# Side-chain changes in a nanobody designed against Holliday junction resolvase

The target, Holliday junction resolvase: MTNFTEITLAMDLSLSSPGFAVLAVCIDNGERKPIILEKSHVKTNPKHSHGARIADIADEIARLMTIYLPQHLVREKGFSRFPAVTQTLFKIVGISDYMAYIHADATVAEISPTSVKKTVAGSGKASKQDVQDAVIRILQIEQADYFANDDESDAAACGIAYLLGKGLIAS

The starting nanobody, numbered sequentially rather than by an antibody scheme: QVQLVESGGGLVQSGDSLRLSCTASGRISNFVNLGWYRQAPGKRRELVADIFRTGNINYADSVKGRFTISRDNTKDTVYLQMNSLKPEDTAVYYCNAISVRERVIYWGKGTQVTVSS

Structure prediction before any mutation:
């Protein structure tokens, strides 16, 4: 029997295709290492209103928070040079803050994409493939196609970066 | 507290098939993940296959196309069908189950699989 702690909900937010990873920390052979409790994503219907699409995303956040009761919530910080894209992203960021508050009286930590790359892959200039390879290695998974898509793997990378930055797992 | 009991291991020849079973003393629908790991002498325990409560299934690259994980919630049992066995599949096979409510990973005691050439 192996105990785990530090349940972490990590989010890669967007209106179209947010990704999610639920991680935890266990001790295996004397080492604090991450495990994955769930990986998921949502594809919203672009023919629906923003409110309906946001409701689908909020439902997934609520589902994950209710099942896992995470001790940590983290999202990757989003940026766009296009004001309309940034405005849309902030609607999803706002919903994640709201859901963290009403379900757990909690705040959501943020990590920049550059910080995720540096922490997980060793360089802020790391490619997306470098980050995905590092995530698979850190999780000790012998399966190159483990994640369904980039949104799930980006969420997992964000969660691993958070755990590494807090000193909850060893690099 | 849940107990996991593996069965179905044994000595077989290369190319043979085996089916491992893991029966839980509690409801397997309550676990977020059910998995099979293996450990060969002198090696670390490695994930062979798992199934998430969501229905998502994963396999190690070394076993893809040869092994199939499945579950029967009515019998509280998880299975590993192992086809086209190779000597490098020789290991002790462990099942596990992840309980979020208890914040624990339950492990079976393991069953030996030996594949001779």

All structures and effects on binding here are computed predictions, not measurements.

## Asn58 to Tyr

The binder's Asn58, in CDR2, hydrogen-bonds to the target's Lys39 and rests against its Tyr146. With Tyr here, the prediction is greatly weakened binding relative to the starting design.

The new side chain meets the target's Gln143, Asp145 and Tyr146 but gives up the bond to Lys39. The binder's Asp61 also loses its backbone bond to target Glu142, suggesting that the bulky ring disturbs the neighboring fit. The change is dropped.

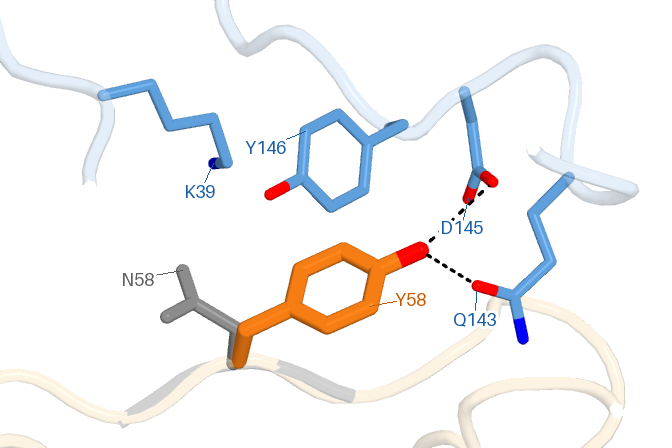
Asn58 to Tyr, with the old binder laid onto the new pose, the old side chain gray, the new one orange, and target Lys39, Gln143, Asp145 and Tyr146 blue. These views use one predicted model apiece and draw its polar contacts as dashes; the text goes by what most predictions agree on, which may be fewer bonds.

## Val32 to Trp, Thr54 to His and Tyr106 to Met

These binder residues, one from each CDR, touch target Tyr68, Glu38 and Met1, respectively. One would expect this variant to bind far more weakly than the best design so far.

No reliable pose emerges. Larger rings at 32 and 54 may crowd the interface, but no single change can be blamed.

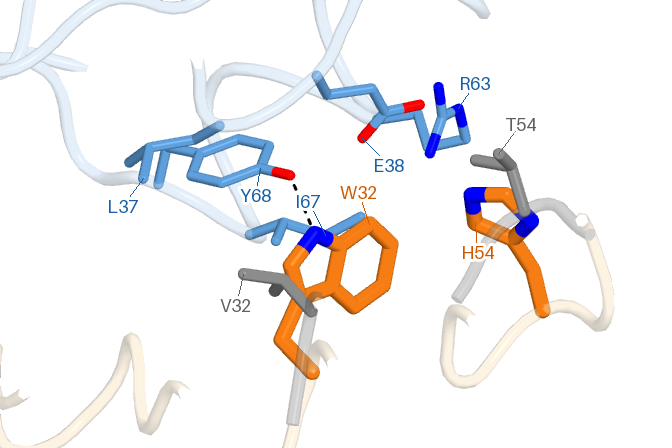
Val32 to Trp and Thr54 to His near target Glu38 and Tyr68.

## Val104 to Ala

Val104, in the binder's CDR3, lies against target Met1. Given Ala, predicted binding drops.

Ala still reaches Met1, but binder Ile98 leaves target Leu37, and binder Trp107 loses its hydrogen bond to target Thr2. The smaller side chain may let CDR3 settle differently.

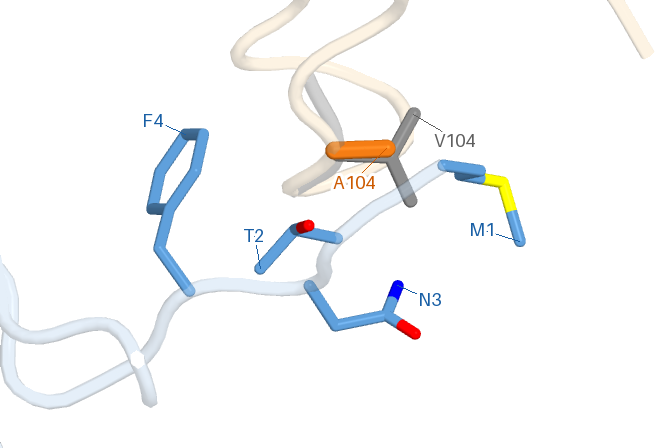
Val104 to Ala beside target Met1 through Phe4.

## Thr54 to Tyr

The binder's Thr54 sits against target Glu38. The Tyr variant is predicted to show much weaker binding than the best design so far.

Tyr touches target Ile67 instead, and binder Phe52 loses contact with target Leu37. Since His here also belongs to a much poorer variant, this position may have little room for a ring.

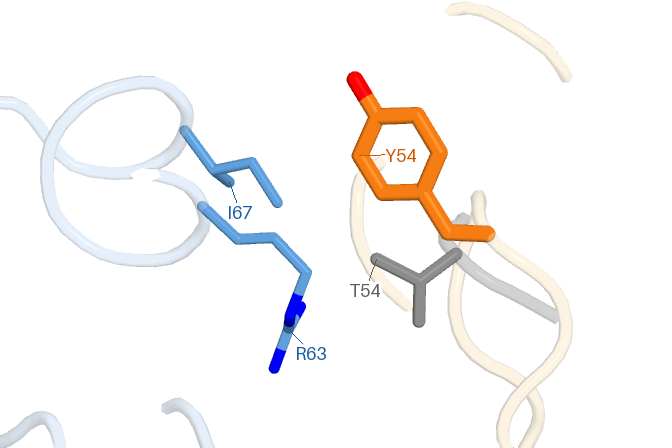
Thr54 to Tyr near target Arg63 and Ile67, with the old binder laid onto the new pose.

## Arg53 to Phe, Tyr59 to His and Arg103 to Leu

In the binder, Arg53 grazes target Ile67, Tyr59 bonds through its backbone to target Gln143, and Arg103 lies against target Phe4 and Ile7, pairing backbones with Phe4. The computed verdict is essentially unchanged binding, so the starting design stays.

Phe53 settles on Ile67, while binder Thr54 loses target Glu38. His59 and Leu103 keep their predecessors' contacts, plausibly because backbone bonds need no particular side chain and Leu can replace the nonpolar stem of Arg.

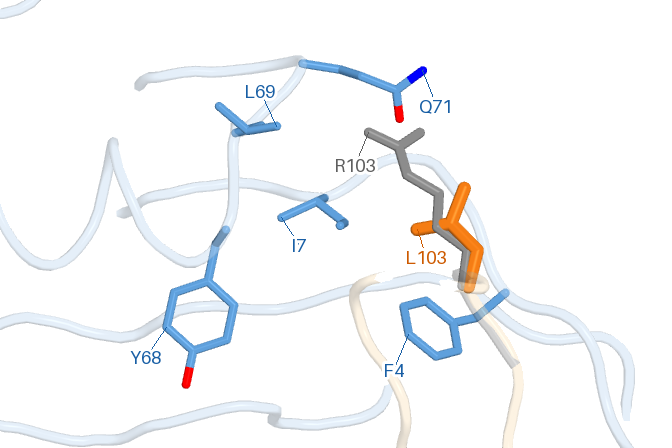
Arg103 to Leu near target Phe4, Ile7 and Tyr68.

## Asn58 to Ser

This change shortens the binder side chain that meets target Lys39 and Tyr146. One would expect the variant to bind more weakly than the best design so far.

Ser keeps both interactions, so the local contacts do not explain the loss. Farther away, binder Arg44 comes near target Lys33, a possibly unfavorable pairing of positive charges.

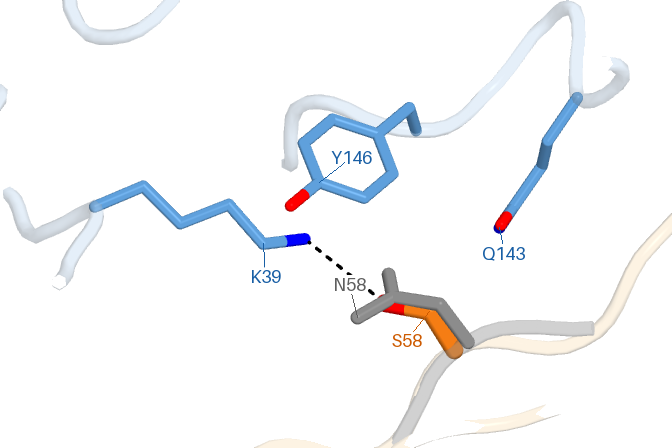
Asn58 to Ser with target Lys39, Gln143 and Tyr146.

## Asn58 to Gly

Gly removes the side chain that the binder presents to target Lys39 and Tyr146. Modelled binding falls below that of the best design so far.

Only a glancing contact with target Gln143 remains. The missing hydrogen bond and packing are likely causes, perhaps along with a more flexible backbone.

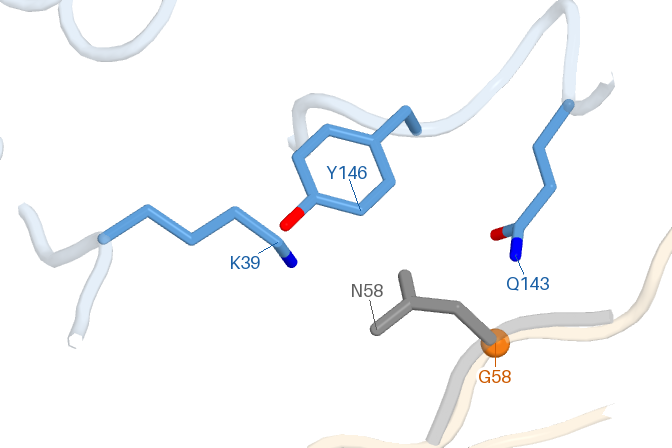
Asn58 to Gly with target Lys39, Gln143 and Tyr146.

## Phe52 to Asn, Asn58 to Asp and Tyr59 to Leu

The binder's Phe52 covers the target strand from Leu37 to Lys39, its Asn58 meets target Lys39 and Tyr146, and its Tyr59 bonds to target Gln143. This variant is expected to bind about on par with the best design so far, and is not carried forward.

Asn52 makes only faint contact, Leu59 has no steady partner, and binder Asp61 loses its bonds to target Glu142 and Ala144. However, Asp58 forms a salt bridge with Lys39, which, with new contacts elsewhere, may offset these losses.

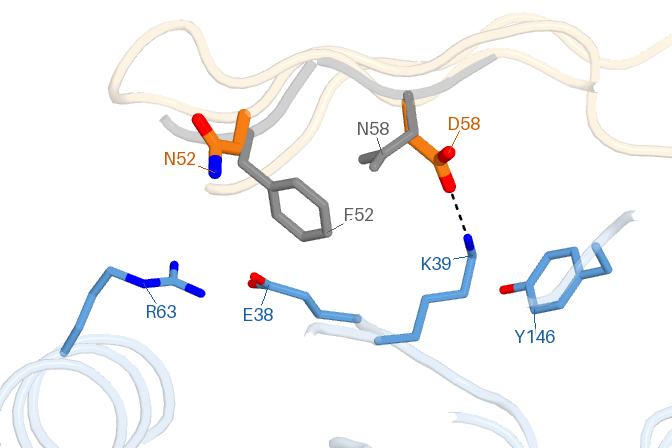
Phe52 to Asn and Asn58 to Asp near target Glu38 and Lys39, with the old binder laid onto the new pose.

## Phe52 to Ile, Asn58 to Ser and Tyr59 to Glu

The same binder positions change, facing the target's Leu37 to Lys39 strand, Tyr146 and Gln143. The prediction is sharply weakened binding relative to the best design so far.

Ile52 touches only target Glu38, Glu59 has no lasting contact, and binder Asp61 loses the same bonds. Ser58 offers Lys39 a neutral hydrogen bond, which may compensate less than a salt bridge.

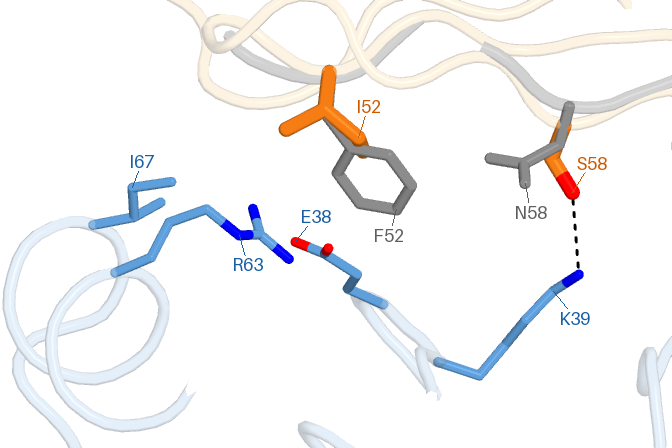
Phe52 to Ile and Asn58 to Ser near target Glu38 and Lys39, with the old binder laid onto the new pose.

## Phe52 to Asn, Asn58 to Ser and Ile105 to Ser

The binder's Phe52 and Asn58 both meet target Lys39, while its Ile105 lies against target Thr2 and Phe4 and pairs backbones with Thr2. One would expect far weaker binding than with the best design so far.

The binder adopts another pose: Asn52 hydrogen-bonds to the target's Asp56, Ser58 has no steady partner, and Ser105 brushes target Thr66 and Ile67. Losing two hydrophobic side chains together probably undermines the original arrangement.

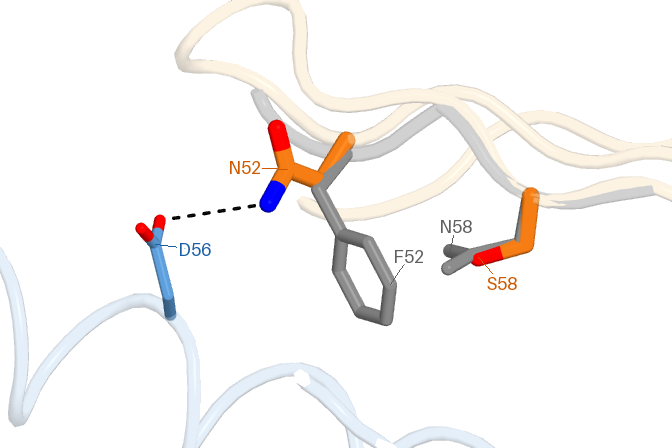
Phe52 to Asn and Asn58 to Ser with target Asp56, the old binder laid onto the new pose.

## Phe52 to Tyr, Asn58 to Leu and Ile105 to Ser

These changes again involve the binder's contacts around target Lys39, Thr2 and Phe4. Predicted binding drops steeply.

There is no trustworthy pose to inspect. Ser105 is shared with the previous variant, hinting that Ile matters here, though neither variant isolates it.

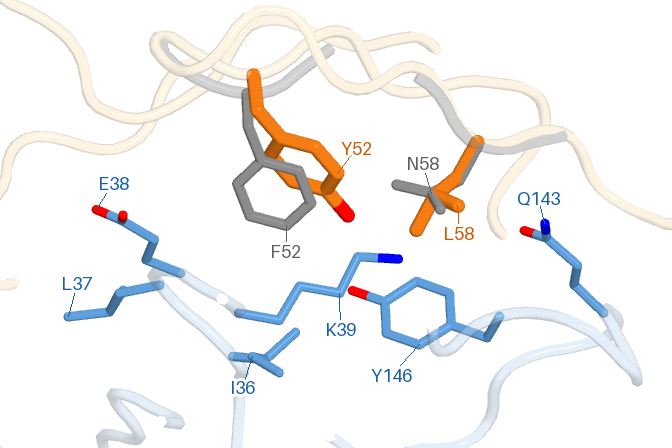
Phe52 to Tyr and Asn58 to Leu, laid onto the earlier design's pose, near target Leu37, Lys39 and Tyr146.

## Val32 to Gly

Val32, in the binder's CDR1, leans on target Tyr68. The Gly variant is expected to show much weaker binding than the best design so far.

The binder can no longer be placed with confidence. Because Trp here also appears in a much poorer variant, a compact hydrophobic side chain seems to suit the Tyr68 ring.

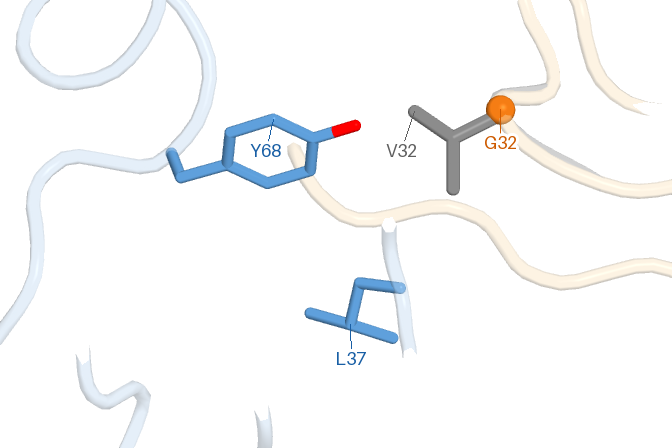
Val32 to Gly, laid onto the earlier design's pose, near target Leu37 and Tyr68.

## Asn58 to Thr

Thr puts a branched side chain where the binder meets target Lys39 and Tyr146. The computed verdict is weakened binding, leaving the starting design as the best design so far.

Thr keeps Tyr146 but loses the bond to Lys39, and binder Arg44 again approaches target Lys33. That bond cannot be the whole story, since Ser retains it and also fares worse.

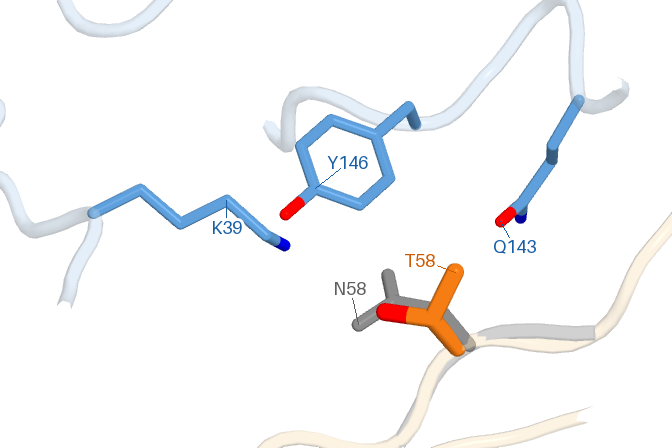
Asn58 to Thr with target Lys39, Gln143 and Tyr146.

## Ile98 to Asp, Val100 to Tyr and Arg103 to Phe

In the binder's CDR3, Ile98 contacts target Phe4 and Leu37, Val100 target Tyr68, and Arg103 target Phe4 and Ile7. One would expect this variant to bind far more weakly than the best design so far.

Its pose is uncertain. Burying Asp in a nonpolar patch is a plausible cost, although the two new rings could also contribute.

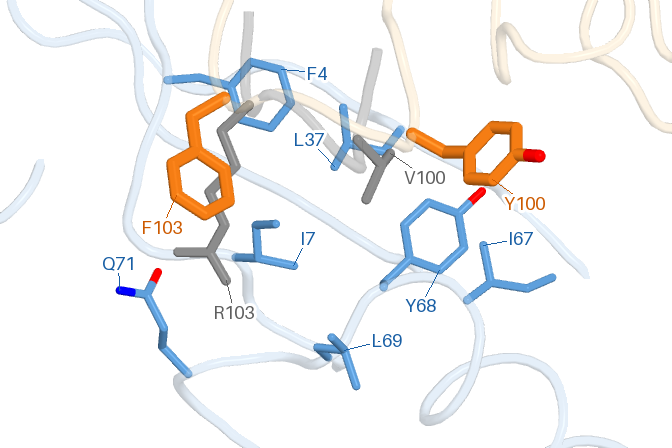
Arg103 to Phe and Val100 to Tyr, laid onto the earlier design's pose, near target Phe4, Ile7 and Tyr68.

## Asn33 to Arg, Asn56 to Asp and Val104 to Thr

In the binder, Asn33 has no steady target partner, Asn56 skims target Lys39, and Val104 touches target Met1. Given these changes, predicted binding rises, and all three are carried forward.

Arg33 hydrogen-bonds to the backbone of target Ile36. Asp56 forms a salt bridge with Lys39, despite lying near target Glu152. Thr104, similar to Val in shape, keeps Met1 and adds a hydrogen bond to target Asn3. Elsewhere, binder Asp50 gains a bond to target Tyr146, while binder Trp107 loses its bond to target Thr2. The added polar contacts probably help, but their contributions cannot be separated.

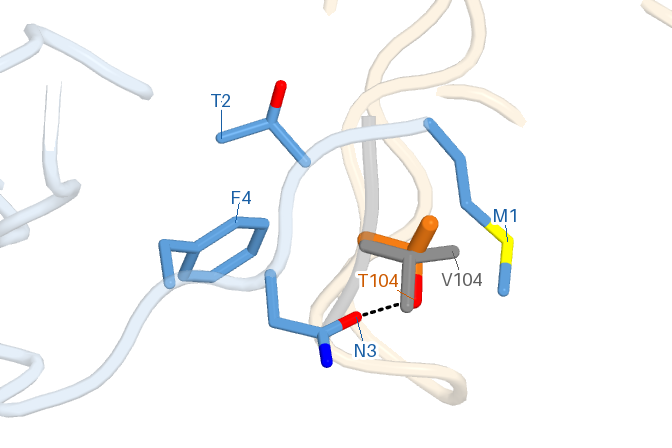
Val104 to Thr beside target Met1 through Phe4.

## Arg53 to Met

The binder's Arg53 makes only slight contact with Ile67, on a target helix. The Met variant is predicted to show stronger binding than the best design so far, and the change is kept.

Met nestles against Ile67, where a flexible, uncharged side chain likely fits better than Arg. Phe makes this contact too without a net gain, but its companion changes cloud that comparison.

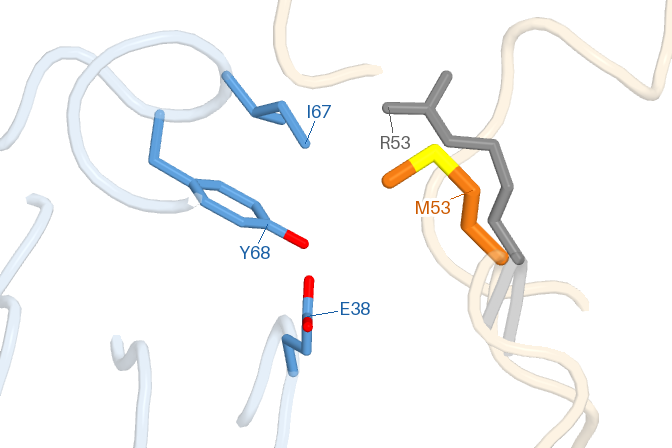
Arg53 to Met near target Glu38, Ile67 and Tyr68.

## What this target wants from a binder

The best design overall carries Asn33 to Arg, Arg53 to Met, Asn56 to Asp and Val104 to Thr. Its interface is confidently modelled, and its predicted binding is far better than the starting design's.

Final sequence: QVQLVESGGGLVQSGDSLRLSCTASGRISNFVRLGWYRQAPGKRRELVADIFMTGDINYADSVKGRFTISRDNTKDTVYLQMNSLKPEDTAVYYCNAISVRERTIYWGKGTQVTVSS

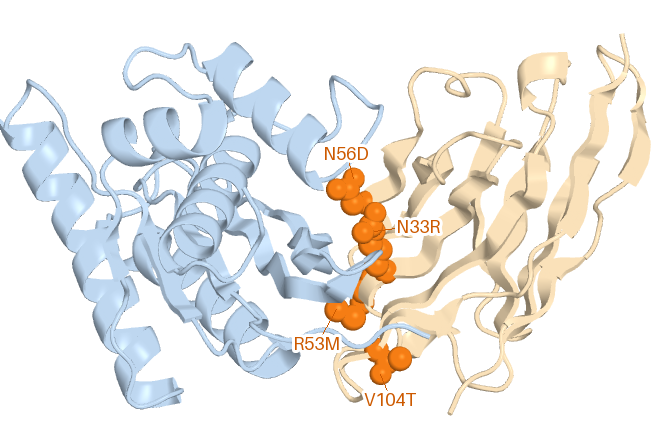
The final complex, with the target pale blue, the binder pale orange and the changed side chains as orange spheres.

The predictions favor nonpolar binder side chains against the target's Phe4, Leu37, Ile67 and Tyr68. Single changes support Val32 and Met53, while the evidence for Ile98, Val100 and Ile105 comes from contacts and combined changes. Phe52 covers the target strand, although one combination tolerates its loss.

Around this patch, the predictions favor matched polar groups: an acidic partner for target Lys39, here binder Asp56 alongside Asn58, with Arg33 reaching the target backbone and Thr104 reaching target Asn3. They also favor preserving the backbone bonds from binder positions 103 and 105 to the target's N-terminus, and from 59 and 61 to target Glu142 through Ala144.

They argue against Gly at binder position 32, Ala at 104, a large ring at 54, and Tyr, Ser, Gly or Thr at 58. Less directly, they discourage polar or charged replacements for Ile98 and Ile105.